# Shaping a minibinder against a lipoprotein

The target is a lipoprotein: MKKLSPLLILLFLFLSSCKSKTAVSIPDDPSPEKVEIIKLPVSEVSEAKKTKAYELGKRVLMTCNTSKFKPFNESEATPSVIKNTTLERLTKTCTKFRQFYGTFKDLNLIEVYKDPATATTIFRFKALYTKKIANKELRVFMNEEEKVSAIKSMDWMDSLSKM

The starting minibinder is: QEMLTRDELIRRVAVAAVVKGLTREEVREYVRRWVKRNMPFAGADEDVDEAYVDEVLDLVKEYYRKNKEALEALAQ

The predicted pose of the binder on its target:
Amino acid sequence: MKKLSPLLILLFLFLSSCKSKTAVSIPDDPSPEKVEIIKLPVSEVSEAKKTKAYELGKRVLMTCNTSKFKPFNESEATPSVIKNTTLERLTKTCTKFRQFYGTFKDLNLIEVYKDPATATTIFRFKALYTKKIANKELRVFMNEEEKVSAIKSMDWMDSLSKM
Amino acid sequence: QEMLTRDELIRRVAVAAVVKGLTREEVREYVRRWVKRNMPFAGADEDVDEAYVDEVLDLVKEYYRKNKEALEALAQ
């Protein structure tokens, strides 16, 4: 007698009932209309903008090394970034981050994108840490006023079809 | 609880979803907790980057799709 697997019962019931699992079935083959970000040649992007993105991104990631953070001002970032980028928020995970990735070393600019839907320039940095297992990137988002509108730390994404 | 790489998180969440029958909301909460531990997000929702949570969930979906037979075998 075959044992009923919890997966088979779950799939049968949830596929036929009102609630579906978050484990995916076949993805939609036609996702026909997403506005894609546009890759820019790095050499064609303003050195002033690249330097600003680097320095502001570096200031954020250095926080766990130094336990200090100079707040962003109105020329550097949008009001929401200024409000939300605080020493307290930046340091919440420092102990575990040091254990897993080690100490932050530097940023290397790899790619630049334009998101036409939001008129945002996205600076994609390789984020270097002392532990070899760390494979991190930092994305710095800059609006048309040359203010940082978001800064995002994540594991390196091999395929960037959207942001 | 522990710090995982993104690839390790994706695999563990996909396995847990199959073996324990996790709902969509439960899978999202697993991912959200992991994202929150990686680095504070600036200029977004309060404590977590929900857009990045969505990107990671898309990676979980892709992992499940590519490994469906192996994952379903774990339920035996």

All structures and binding effects here are model predictions, so experiments might show something different.

## The strand and the N-terminal end

What does P40I do in the binder's strand, given that the starting design has no reliably placed contacts? Predicted affinity is much higher, and this mutant becomes the working design. I40 packs against target F97 and S153 and pairs its backbone with that of S153. Proline has no amide hydrogen, so isoleucine probably helps both by allowing strand pairing and by covering a hydrophobic surface.

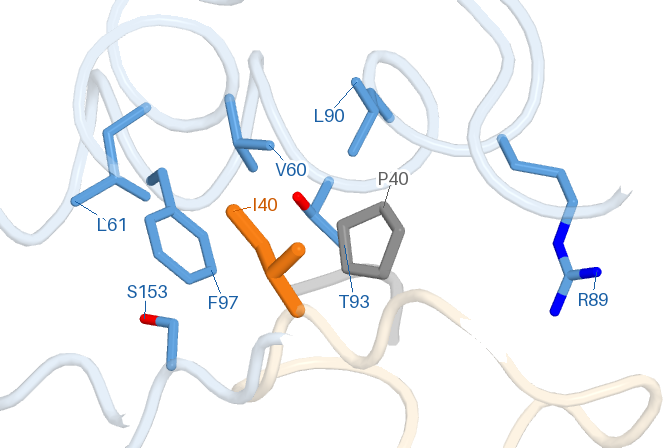
P40I is shown near target F97 and S153, with the old side chain gray, the new one orange and target residues blue. Throughout, dashed lines are the polar contacts of just the one model drawn; the description keeps to bonds found in a majority of the models.

How does T5I/K20F/L59W fare, when loop residue T5 rests on target F100 and I133, K20 has no steady partner, and L59 in the third helix meets target M157? It is a much poorer predicted binder and is dropped. No dependable pose remains, so contacts cannot identify the responsible replacement.

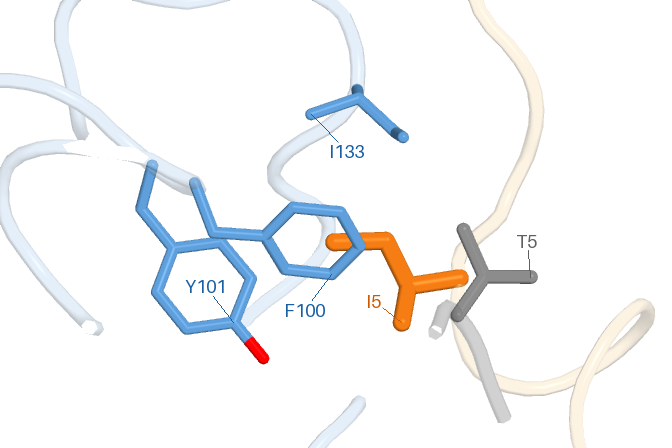
T5I is overlaid on the earlier pose beside target F100, Y101 and I133.

In the first helix, binder R6 packs against target D155 and hydrogen-bonds to the backbone of D155 and W156, so what follows from R6K? The predicted effect is positive, and K6 joins the working design. The pose shifts: lysine keeps the W156 bond and D155 packing, bonds to D155 through its own backbone, and reaches target M157. Binder W34 also settles against D155. With charge unchanged, a closer fit is the likely explanation.

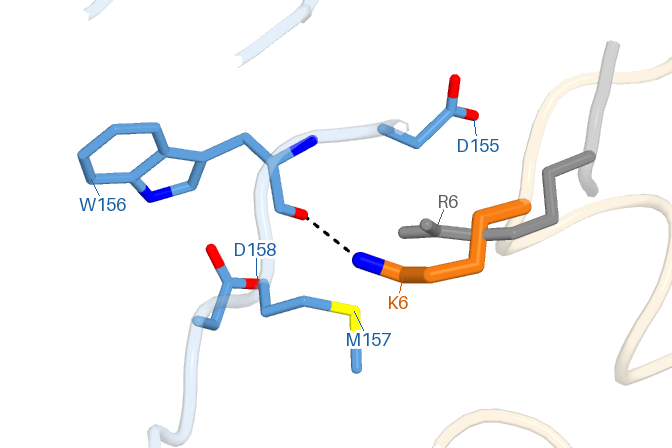
R6K is shown with target D155, W156 and M157.

What about M3F, where the loop methionine lies against target K96, F100 and Y101? Predicted affinity is lower, so M3 stays. The ring keeps K96 and F100 but misses Y101, and binder D58 loses its salt bridge to target K162. Flexible methionine may fit this patch more easily in the present pose.

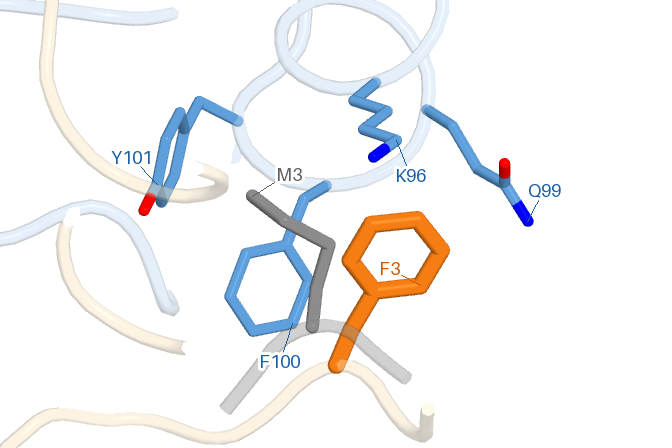
M3F is shown with target K96, F100 and Y101.

## The loops around the strand

Binder T23 grazes target A23 and S25, N38 in the second helix hydrogen-bonds to target Y101, K136 and D155, and the backbone of binder G43 bonds to target S80. What does T23Y/N38M/G43Q do? It is computed to be strongly unfavorable and is discarded. The binder can no longer be placed reliably. Methionine cannot reproduce asparagine's side-chain bonds, and the loop may need glycine's flexibility, but neither cause is isolated.

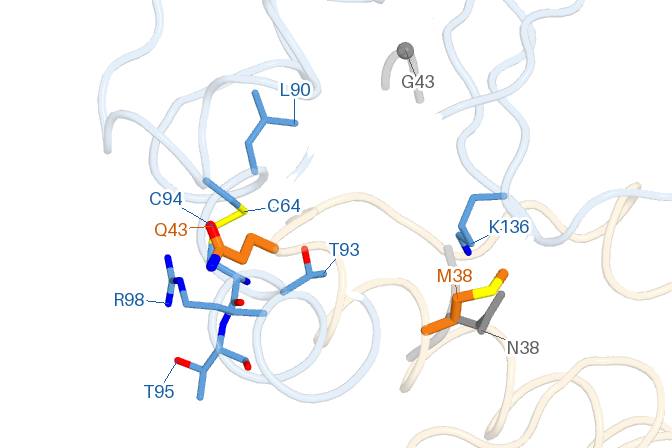
N38M and G43Q are overlaid on the earlier pose, with target residues including L90, T93 and K136.

How does G21Q/A42T/Y64V compare, given that G21 brushes target K21, strand residue A42 touches target T85 and pairs with I151, and Y64 rests on target I26? Predicted affinity is about the same, and the working design stands. Q21 grazes target T22, T42 keeps alanine's contacts and adds a bond to the I151 backbone, and V64 meets target V24 and I26. Extra contacts evidently need not bring a net gain.

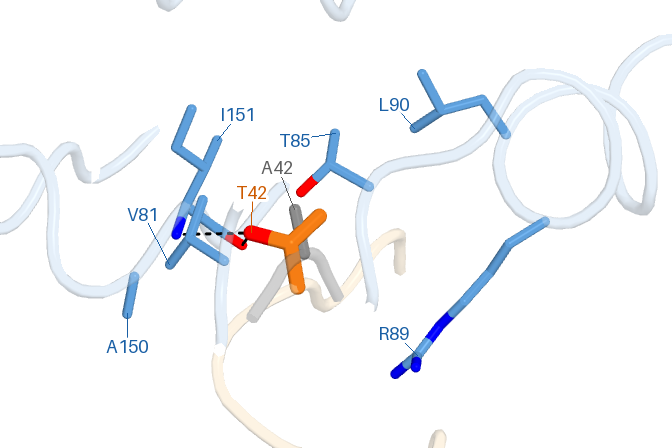
A42T is shown with target T85, R89 and I151.

What happens with A44S, at a loop position whose backbone bonds to target R89? The predicted effect is neutral, and A44 stays. Serine keeps that bond, which needs no particular side chain. Binder D45 loses its salt bridge to target K83 and its bond to N84, suggesting that neither is essential.

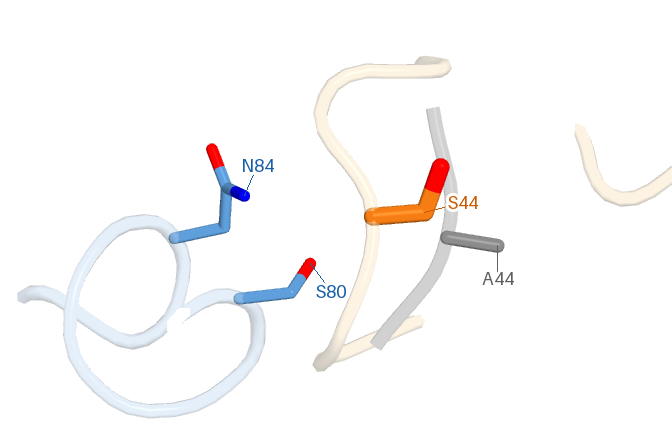
A44S is shown with target S80 and N84.

Binder M3 and T5 cover the patch around target F100, while binder D45 engages target K83 and N84. Where does M3L/T5S/D45E lead? This mutant is expected to be a much weaker binder and is set aside. L3 retains only F100, S5 merely skims target F100 and D155, and E45 trades its side-chain contacts for a backbone bond to target R89. Thinner packing on the patch is a plausible cause, although each replacement looks conservative.

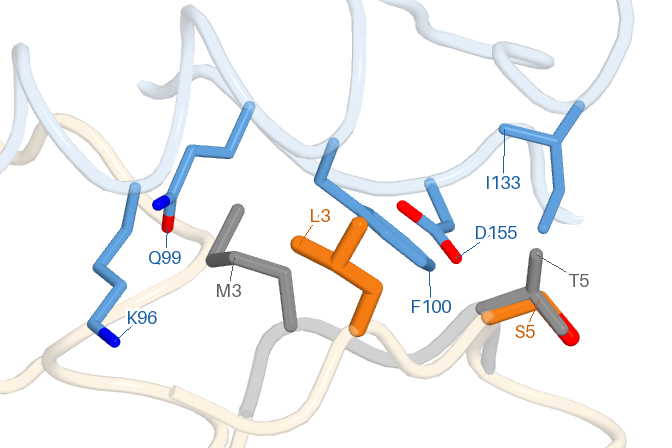
M3L and T5S are shown near target K96, F100 and I133, with the old binder overlaid on the new pose.

What of V27S/D45A/E46R, which alters a helix residue grazing target S25, the partner of target K83 and N84, and a residue whose backbone bonds to target R89? Predicted affinity is far lower, and none is kept. S27 has no steady contact, A45 only brushes N84 and R89, and R46 loses the backbone bond. Removing two negative charges and adding a positive one probably suits this basic surface poorly.

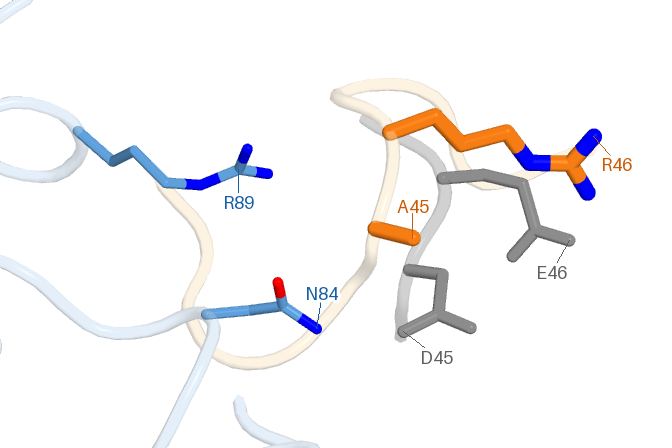
D45A and E46R are shown near target N84 and R89, with the old binder overlaid on the new pose.

## The helices and the strand's side chains

Binder K6 lies along target D155 and M157 and bonds to the W156 backbone, so what does K6L change? The predicted effect is negative, and lysine stays. Leucine preserves the packing and the backbone bond to D155 but cannot bond to W156. Salt bridges to target K83 and K162 also disappear, so the missing amine may be only part of the cost.

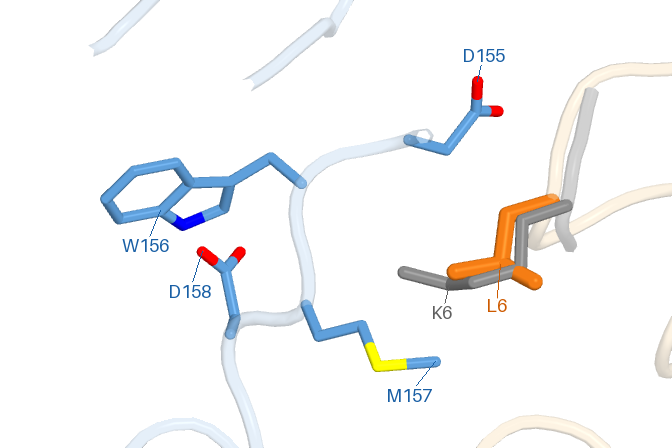
K6L is shown with target D155, W156 and M157.

How does L22D/A42E/K68R fare, where the L22 backbone bonds to target S25, A42 sits against target T85 and I151, and K68 has no regular partner? It is a far poorer predicted binder and is dropped. No trustworthy pose emerges. Placing charges at two nonpolar positions may be costly, though their shares cannot be separated.

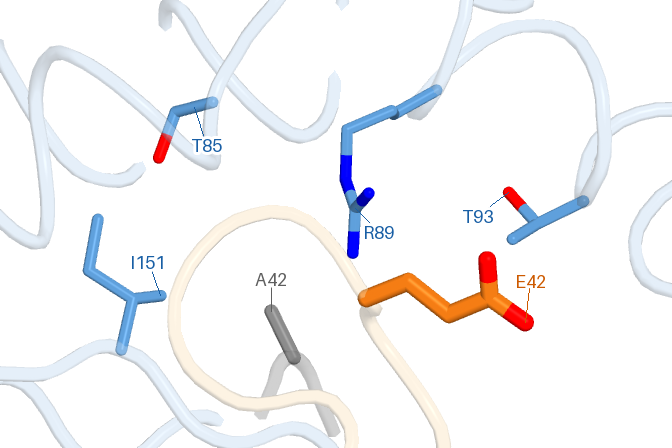
A42E is shown with target T85, R89, T93 and I151.

Does E69A matter, at a third-helix position with no lasting target contact? Predicted affinity is essentially unchanged, and E69 remains. Alanine likewise finds no partner. The bridge from binder D58 to target K162 vanishes here too, which argues against it explaining the earlier losses.

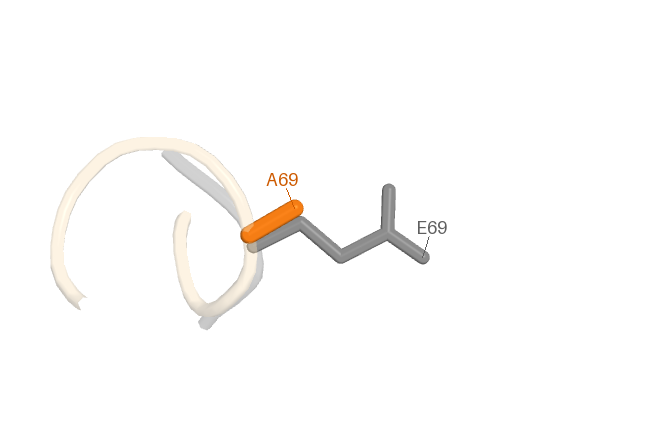
E69A is shown with no target residue near enough to draw.

Binder M39 packs against target K152, A42 touches target T85 and pairs with I151, and K61 skims target I26. What comes of M39S/A42L/K61R? The mutant is expected to be a stronger binder and becomes the working design. S39 makes only glancing contacts, while L42 keeps the backbone pairing and nestles among target V60, T85, R89, L90 and I151. Binder R61 lies along target P27, D28 and D29. Filling a largely hydrophobic pocket and bringing arginine to an acidic loop could both contribute.

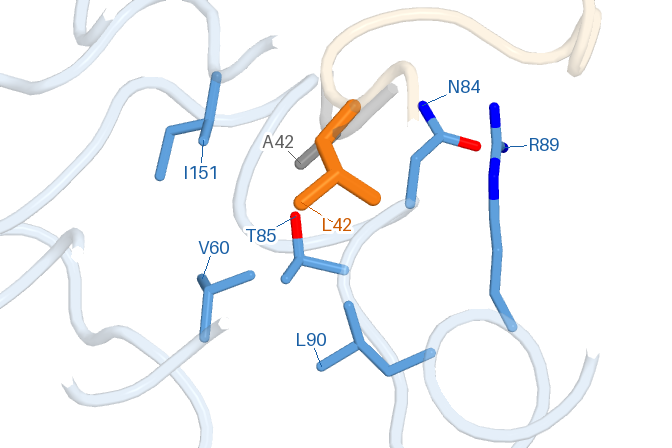
A42L is shown with target V60, T85, R89, L90 and I151.

What does W34A do to the second helix, where tryptophan leans on target D155? It is computed to be unfavorable, so W34 is retained. Alanine makes no steady contact and the pose shifts, with binder N38 losing its bond to target Y101 and gaining one to D155. The large ring probably helps set the binder's orientation.

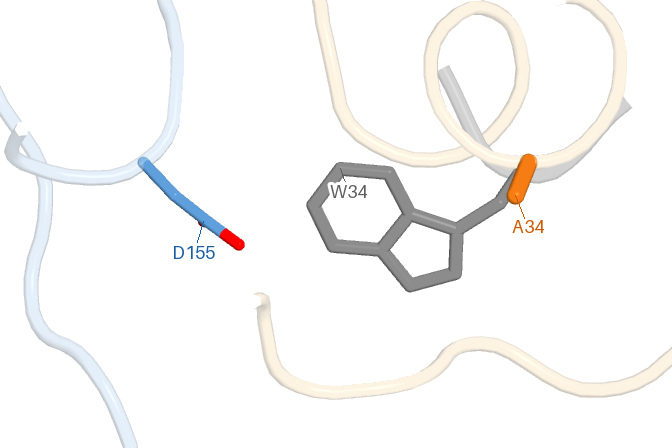
W34A is shown with target D155.

How does the strand respond to S39T/F41Q/L42R, with S39 lightly engaged, F41 resting on target K152 and bonding through its backbone to R89, and L42 in the pocket? The predicted effect is strongly negative, and the working design stands. T39 packs against target S153 and M154, but Q41 makes only faint contact. R42 keeps the backbone pairing and adds hydrogen bonds, yet loses packing on target V60, L90 and I151 and sits near positively charged R89. Lost hydrophobic contact and repulsion are likely contributors.

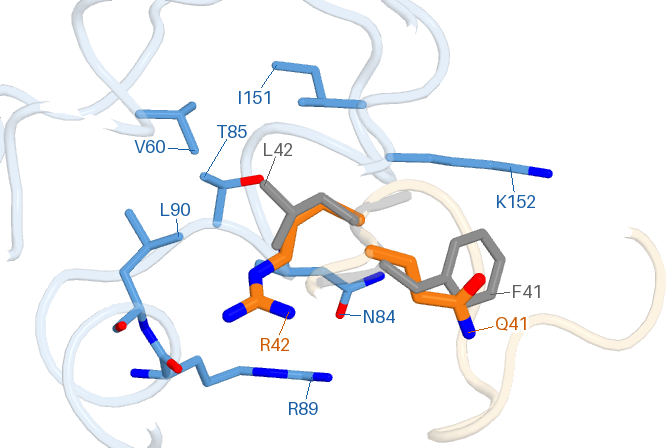
L42R and F41Q are shown with target V60, R89, L90, I151 and K152.

What does M3F/K6L/L57Y yield, now that M3 touches target K96 and F100, K6 holds target D155 through M157, and L57 has no steady partner? Predicted affinity is about level, and the mutant is not adopted. F3 meets target F100, Y101 and I133, L6 keeps only D155, and Y57 brushes target P27. Binder E55 gains packing on target M157, and binder K68 a salt bridge to target D28. M3F and K6L were each unfavorable alone, so these contacts or the changed background may compensate.

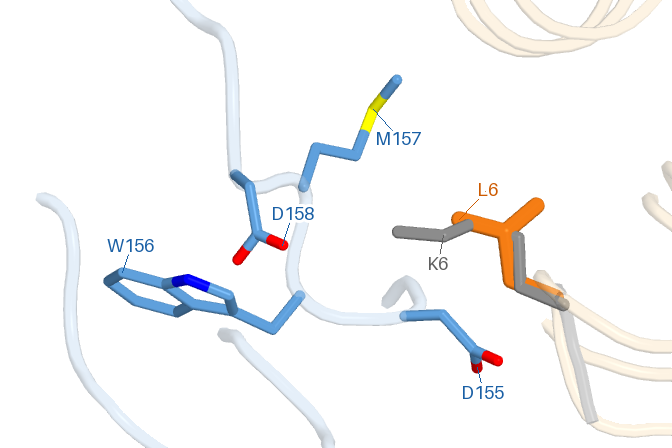
K6L is shown beside target D155, W156, M157 and D158.

## The whole interface

The best design carries R6K/M39S/P40I/A42L/K61R and is a far better predicted binder than the start, with a confidently modelled interface: QEMLTKDELIRRVAVAAVVKGLTREEVREYVRRWVKRNSIFLGADEDVDEAYVDEVLDLVREYYRKNKEALEALAQ

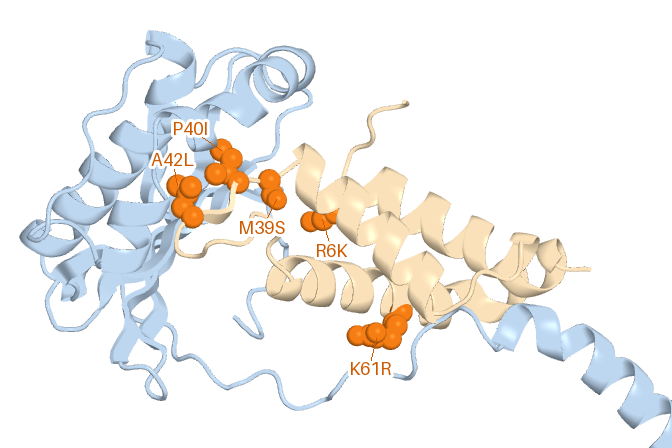
The final complex shows the target in pale blue and the binder in pale orange, with side chains that differ from the start as orange spheres.

The predictions favor a binder strand that pairs with target I151 and S153 and presents hydrophobic side chains. Isoleucine at binder position 40, against target F97, has the clearest support. Leucine at 42 in the target's V60 and L90 pocket and arginine at 61 beside its acidic loop also appear suitable, although they arrive together with S39.

Around the strand, the predictions favor lysine at binder position 6 and tryptophan at 34 against the target's D155 loop, and M3 and T5 over its F100 and I133 patch. The preferences at 3 and 6 seem to depend on context. Combined replacements also suggest keeping binder N38 for hydrogen bonding, F41 for packing, and an acidic loop facing target K83 and R89. They argue against charged residues at 42, while single replacements argue against proline at 40 and alanine at 34.